The target is adenylate kinase from Pseudomonadota.

Target sequence: MSQCVVAFTGISGVGKTTFLKKFAEQMVFQHITGGSLIAAAKNTALDGRDDLRYSNLDENQRLLIEGFALTRNSYAEVIIMDGHVVIDDGKRLTKIPSGVFKALGVTAMVHLEADPTRIAENRSEDTARSRPKYSTEILGQQQDTSRWHAHTIAEELRIGFNIVTHNDVAYLATLLEGTPSD

Starting minibinder sequence: HSRRSSSSSSGETREERLERLAEFLKEAQQEFLEIAKAFQEYLDEDGSPDEDAIADYEFPLAASLFVLDDLFDDAEDEGFSEEEVEEEMSQ

This is the structural model for those sequences.
Amino acid sequence: MSQCVVAFTGISGVGKTTFLKKFAEQMVFQHITGGSLIAAAKNTALDGRDDLRYSNLDENQRLLIEGFALTRNSYAEVIIMDGHVVIDDGKRLTKIPSGVFKALGVTAMVHLEADPTRIAENRSEDTARSRPKYSTEILGQQQDTSRWHAHTIAEELRIGFNIVTHNDVAYLATLLEGTPSD
Amino acid sequence: HSRRSSSSSSGETREERLERLAEFLKEAQQEFLEIAKAFQEYLDEDGSPDEDAIADYEFPLAASLFVLDDLFDDAEDEGFSEEEVEEEMSQ
């Protein structure tokens, strides 16, 4: 039995958390966050660090890969891992190479999209962070870049690629519950 | 916001979660900066860097950036302000 490991992507402010709350009403999945991955890897590393010692240059890579392997429930049919395929560090958009997703065992890419006006609204409502205010045009360009790169990753890994919006919650549930035979 | 949700399964207070996330962020940031520094030193030493050697730096850098981004997202999702996180990281 193989698991469906979904990289659930989309730019900041697109509403991934809102989508996933609705999605949880439609199907059962394991939701894995970055913090939980790191916690799992650090707890285990105390017990086995001498056996798996590699270059310190790879520590974050090790935490990500080992943490995911430790956290994933082998009985879950669907695992959803949040992530960004492009990261805005304030100066540039950095594209995450497909190798990162391959190492995590991703089997499907999903890109959540929303109207750039809504993304801008979502970003301005987040008062907890100081962020540059991008025009809706620039946000649209960032979403296009993210979509294109997610598609490129999926092509390089030879896995499925699906674009969804907030209207597609039930559609995504249908896609992930099994091979559409209907 | 998730502040009303039961998180009793973890047993951590809000302050304990902030401290743990900030510690993870400090460590991940240090690792990212160490790799970035090593890569810059490699580039400065060699006038004609080998493509395979460049890839050996780029993958760990990308993984580090991915981890940092995920941890900042986790802090935001838990409702910690940027100021709270930065203050805790400065300990």

Every structure and change in binding described here is a computational prediction, unconfirmed by measurement.

## Ala63Val and Phe72Leu

In the binder's second helix, Ala63 rests against the target's Gln61, while Phe72 has no lasting contact. Do Ala63Val and Phe72Leu leave predicted binding better or worse than in the starting design?

Far better. Val63 keeps the target's Gln61 and adds Asn60, and Leu72 meets the target's Arg129. Valine may fill space that alanine leaves empty, and leucine may fit where a rigid ring cannot, though neither can be credited separately. This mutant becomes the current lead.

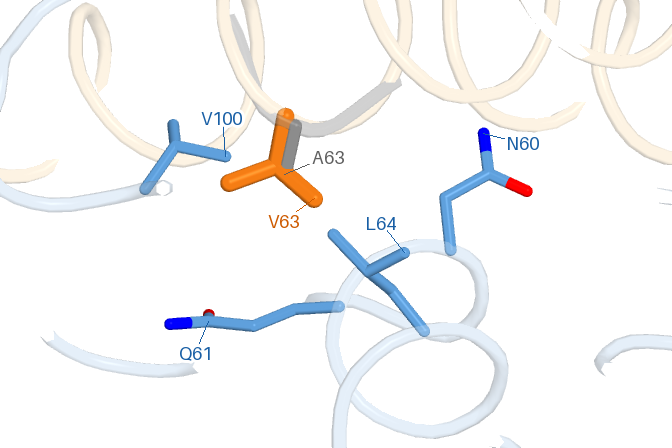
Ala63Val beside the target's Asn60, Gln61 and Leu64, with the old side chain gray, the new one orange and target residues blue. Each close-up shows one of several predicted models, with close polar atoms joined by dashes; only those that persist from model to model count as bonds in the text.

## Phe59Tyr and Asp70Ser

On the same helix, Phe59 lies against the target's Gln61, Pro97, Gly99 and Val100, and Asp70 hydrogen-bonds to the target backbone at Gly34. Phe59Tyr with Asp70Ser: keep or toss?

Keep; predicted binding improves. Tyr59 gives up the target's Gly99 and Val100 but hydrogen-bonds to Gln61. Ser70 stays against Gly34 without the bond, while the binder's Asp74 gains hydrogen bonds to the target's Thr33 and the Ser36 backbone. Tyrosine's hydroxyl suits a glutamine neighbour, and a small, neutral serine may let Asp74 settle in. Both replacements join the current lead.

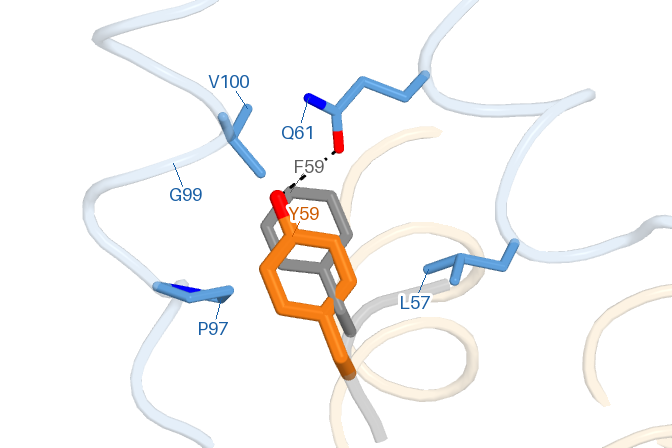
Phe59Tyr with the target's Gln61, Pro97, Gly99 and Val100.

## Ser5Pro and Glu31Asn

The binder's Ser5 sits in a loop with no regular target partner, and Glu31, in the first helix, grazes the target's Asn60. What verdict would you give Ser5Pro with Glu31Asn?

Neutral; modelled binding is about flat, and the current lead stays. Pro5 finds no partner either, while Asn31 hydrogen-bonds to Asn60. That bond may only repay the cost of taking both amides away from water.

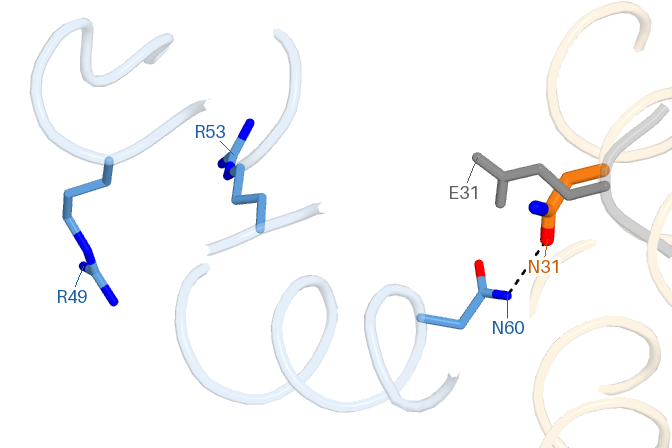
Glu31Asn with the target's Arg49, Arg53 and Asn60.

## Phe24Lys and Pro60Tyr

Phe24, in the binder's first helix, leans on the target's Ala39 and Lys42. Pro60, in the second, just brushes the target's Leu57. Up, down or flat: predicted binding after Phe24Lys and Pro60Tyr?

Down, by a lot, so neither is kept. The binder shifts position: Lys24 loses hold of the target, and Leu71 leaves the target's Ile38. Tyr60 reaches the target's Ile96, Val100 and Phe101 and hydrogen-bonds to the His84 backbone. Lysine may be repelled by Lys42, or the bulky tyrosine may force the shift, gaining contacts at the expense of the overall fit.

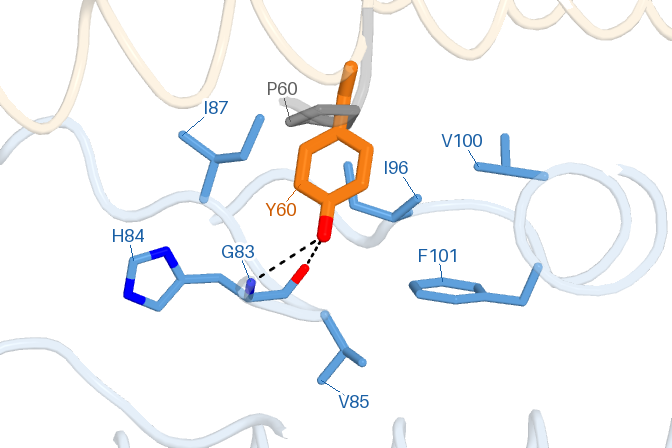
Pro60Tyr with the target's His84, Ile96, Val100 and Phe101, the old binder overlaid on the new pose.

## Leu61Arg and Leu71Phe

In the binder's second helix, Leu61 skims the target's Arg92 and Leu71 sits against its Ile38. A quick check on Leu61Arg with Leu71Phe: gain, loss or wash?

A predicted wash, leaving the current lead in place. Arg61 forms a salt bridge with the target's Asp89 and a hydrogen bond with Thr94, but repulsion from nearby Arg92 may cancel the benefit. Phe71 keeps Ile38 and adds the target's Gly35, while the binder's Asp74 loses its contacts with Gly35 and Ser36, which looks like another even trade.

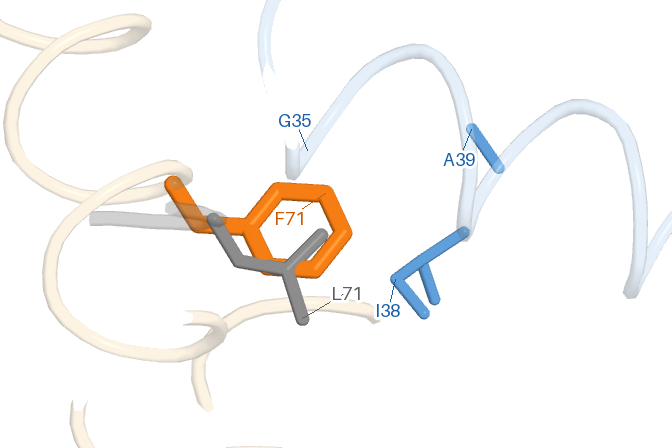
Leu71Phe beside the target's Gly35, Ile38 and Ala39.

## Glu31Asn and Ser81Thr

The binder's Glu31 lightly touches the target's Asn60, and Ser81, in the loop after the second helix, is just within reach of the target's Ala128. Do Glu31Asn and Ser81Thr reduce predicted affinity?

No, they leave it about as is, and neither is carried forward. Asn31 again hydrogen-bonds to Asn60, and Thr81 only skims the target's Thr127 and Ala128. Elsewhere, the binder's Asp73 loses a hydrogen bond to the target's His84. Both replaced positions seem peripheral.

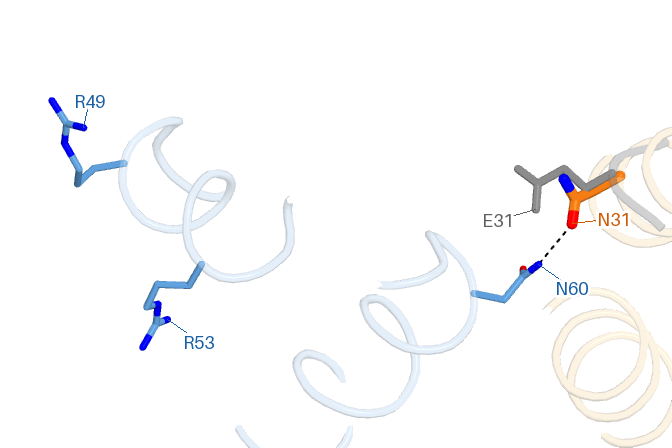
Glu31Asn shown with Arg49, Arg53 and Asn60 of the target.

## Ser64Ala and Ser81Thr

Ser64, in the binder's second helix, makes glancing contact with the target's Asn60, as Ser81 does with the target's Ala128. With Ser64Ala and Ser81Thr, would you expect the mutant to bind the target better or worse than the current lead?

Neither; computed binding looks about equal, so the lead stands. Both new side chains keep the same faint contacts, suggesting that the hydroxyl of Ser64 contributes little and another small residue serves as well.

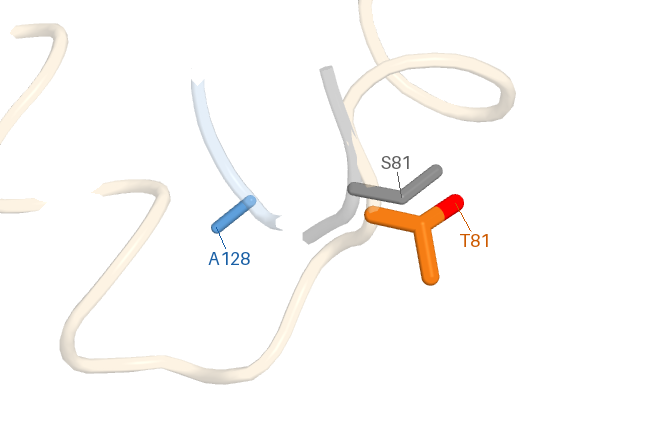
Ser81Thr beside the target's Ala128.

## Leu71Val and Asp73Tyr

The binder's Leu71 rests on the target's Ile38, and Asp73, on the same helix, hydrogen-bonds to the target's His84. Leu71Val with Asp73Tyr: keep or toss?

Toss; predicted binding worsens. Val71 loses Ile38 and only grazes the target's Gly35. Tyr73 spreads over the target's Lys16, Thr33, Asp82 and His84, hydrogen-bonding to Asp82. Since leucine and phenylalanine at position 71 both reach Ile38, valine may simply be too short, though the tyrosine could share the blame.

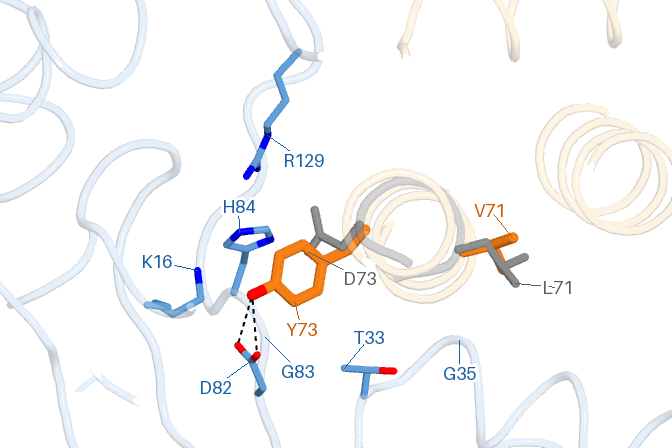
Asp73Tyr and Leu71Val with the target's Lys16, Thr33, Gly35, Asp82 and His84.

## Arg3Ser and Leu61Arg

Arg3, in the binder's opening loop, has no stable target contact, and Leu61 only brushes the target's Arg92. What is your verdict on Arg3Ser with Leu61Arg?

Neutral; expected binding hardly moves, and the current lead is unchanged. Ser3 stays uninvolved. Arg61 again pairs with the target's Asp89 and hydrogen-bonds to Thr94, this time also lying against Arg92. A patch carrying both charges seems to offer arginine little net reward.

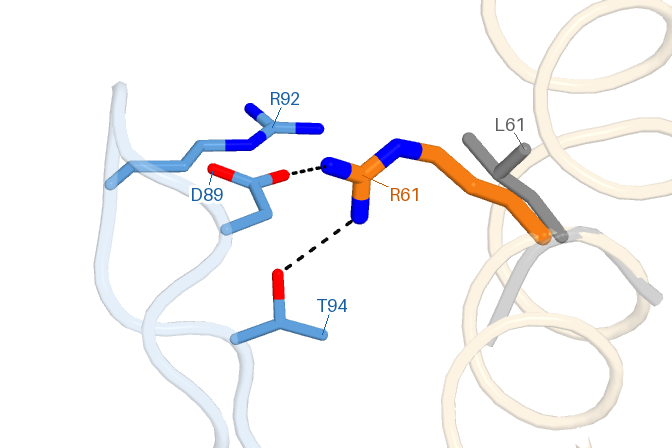
Leu61Arg with the target's Asp89, Arg92 and Thr94.

## Leu65Ile and Glu82Phe

Leu65, in the binder's second helix, nestles against the target's Ile87 and Thr94. Glu82, in the third, skims the target loop from Ala128 to Ser130. Is binding up, down or flat after Leu65Ile and Glu82Phe?

About flat in the prediction, so neither is adopted. Ile65 keeps the same partners, as a similar hydrophobic side chain might. Phe82 lies along the loop, and its backbone hydrogen-bonds to that of the target's Thr127. The contacts do not explain why this closer fit earns nothing.

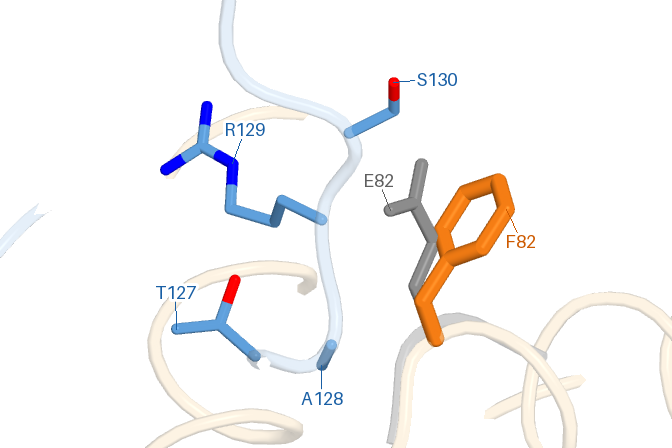
Glu82Phe with the target's Thr127, Ala128, Arg129 and Ser130.

## Asp74Asn and Glu82Ile

The binder's Asp74 sits against the target's Gly35 and hydrogen-bonds to Thr33 and the Ser36 backbone. The binder's Glu82 has only faint contact with the target loop around Arg129. Asp74Asn with Glu82Ile: gain, loss or wash?

A large predicted loss, and the mutant is dropped. It cannot be placed reliably on the target, so its contacts are unknown. Binder position 82 has tolerated phenylalanine, which points suspicion toward Asp74Asn without isolating it. A negative charge suits the backbone NH groups at the start of a helix, where the target's Gly35 and Ser36 lie, and neutral asparagine may be a poor substitute.

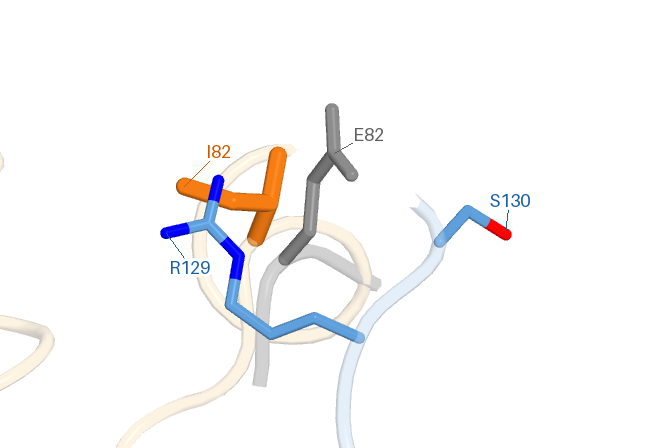
Glu82Ile with the target's Arg129 and Ser130, the mutant overlaid on the earlier design's pose.

## Leu65Asp and Asp74His

The binder's Leu65 covers the target's Ile87 and Thr94, while its Asp74 engages the target's Thr33, Gly35 and Ser36. Do Leu65Asp and Asp74His reduce predicted affinity?

Yes, sharply, and the current lead stays. No trustworthy bound arrangement emerges, so any explanation rests on the old contacts. Asp65 would press a charge against hydrophobic Ile87, and His74 would swap a compact carboxylate for a larger, mostly neutral ring. Either could be enough.

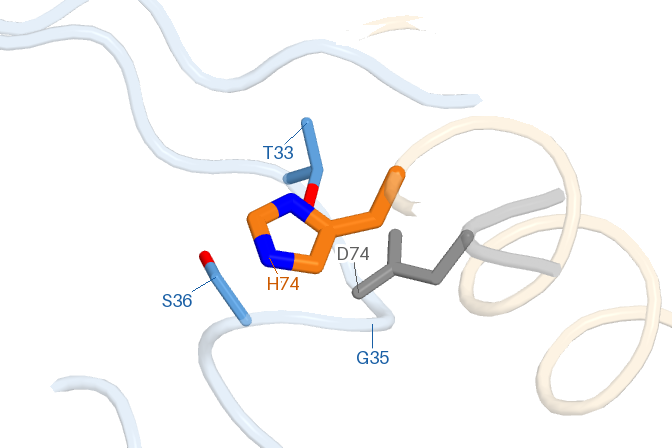
Asp74His with the target's Thr33, Gly35 and Ser36.

## Pro49Glu and Asp77Glu

Pro49 lies in a binder loop without a consistent target partner. Asp77, in the second helix, is close to the target's Asp82, another negative charge. Do Pro49Glu and Asp77Glu leave the mutant with a stronger or weaker predicted hold on the target than the current lead has?

Neither; modelled binding is about equal, and both are set aside. Glu49 makes no lasting contact. Glu77 no longer sits close to Asp82 and lightly touches the target's Thr17, His31 and Thr33, suggesting that the original repulsion costs little.

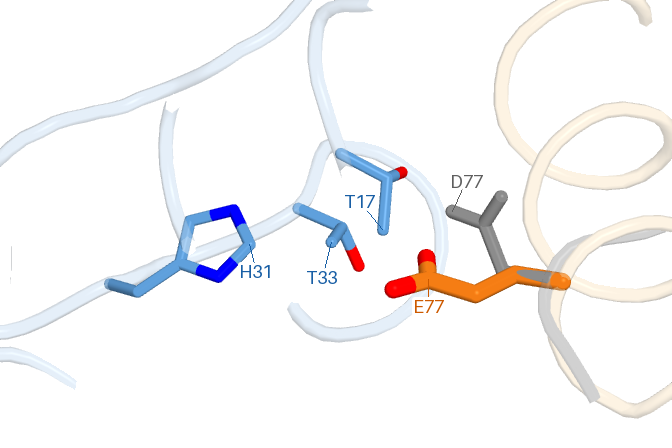
Asp77Glu with the target's Thr17, His31 and Thr33.

## Pro60Leu and Ser64Met

The binder's Pro60 and Ser64, a helical turn apart, graze the target's Leu57 and Asn60 respectively. Pro60Leu with Ser64Met: keep or toss?

Toss; predicted binding is far worse. The mutant has no dependable placement from which to read contacts. Larger side chains may lack room here, which would fit both the tolerated alanine at position 64 and the poor showing of the Tyr60 mutant. Losing proline could also alter the helix's shape.

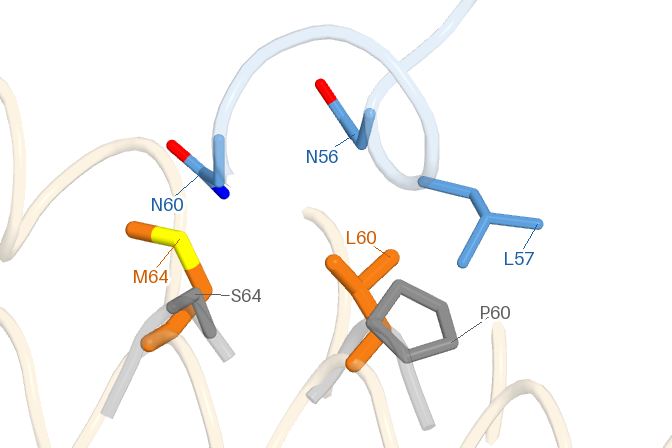
Pro60Leu and Ser64Met with the target's Asn56, Leu57 and Asn60, the mutant overlaid on the earlier design's pose.

## Tyr59Phe and Asp69Asn

The binder's Tyr59 lies against the target's Gln61 and Pro97, hydrogen-bonding to the former. Further along the helix, Asp69 hydrogen-bonds to the target's His84 and touches Ile87. What verdict would you give Tyr59Phe with Asp69Asn?

Unfavourable; computed binding falls steeply, and neither is kept. Phe59 regains the target's Gly99 and Val100 but loses the bond to Gln61, while Asn69 keeps Ile87 but loses the bond to His84. Shapes change little, so the missing hydrogen bonds are the likely cause, though their shares cannot be separated.

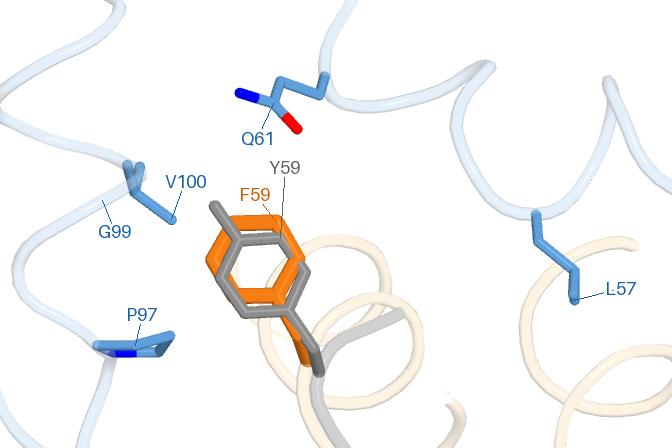
Tyr59Phe with the target's Gln61, Pro97, Gly99 and Val100.

## What this target wants

The best design overall is the second mutant, carrying Phe59Tyr, Ala63Val, Asp70Ser and Phe72Leu. It is predicted to bind far better than the start, with a confidently modelled interface.

Final sequence: HSRRSSSSSSGETREERLERLAEFLKEAQQEFLEIAKAFQEYLDEDGSPDEDAIADYEYPLAVSLFVLDSLLDDAEDEGFSEEEVEEEMSQ

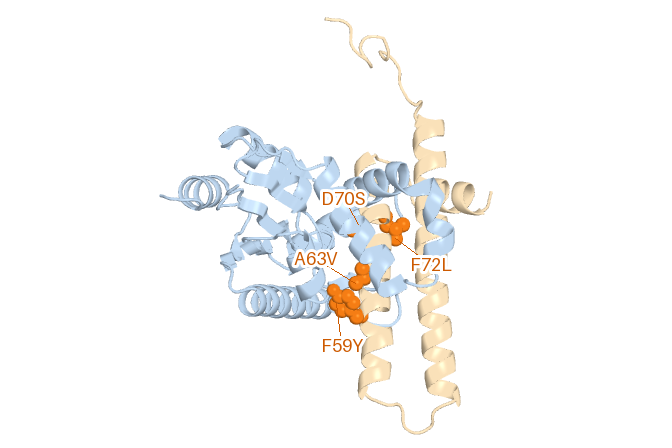
The whole final complex, with the target pale blue, the binder pale orange and side chains that differ from the start as orange spheres.

The predictions favor an interface carried by the binder's second helix, with a hydrophobic face of Ala62, Val63, Leu65, Phe66, Val67 and Leu71 covering target residues that include Ile38, Leu64, Ile87, Pro97 and Val100. Binder position 65 accepts leucine or isoleucine, and position 71 appears to need the reach of leucine or phenylalanine. Val63 and Leu72 are favored as a pair, as are Tyr59 and Ser70. From the first helix, Phe24 adds packing and Glu27 a salt bridge at the target's Lys42.

Around that face, the predictions favor particular polar partners: the binder's Tyr59 for the target's Gln61, its Asp69 for the target's His84, and its Asp74 for the target's Thr33 and Ser36. They argue against neutralizing those aspartates, putting charge at binder positions 24 or 65, shortening 71, or adding bulk at 60 and 64, although each warning is inferred from paired replacements. Extra contacts at binder positions 31, 61 and 82 bring no clear predicted gain.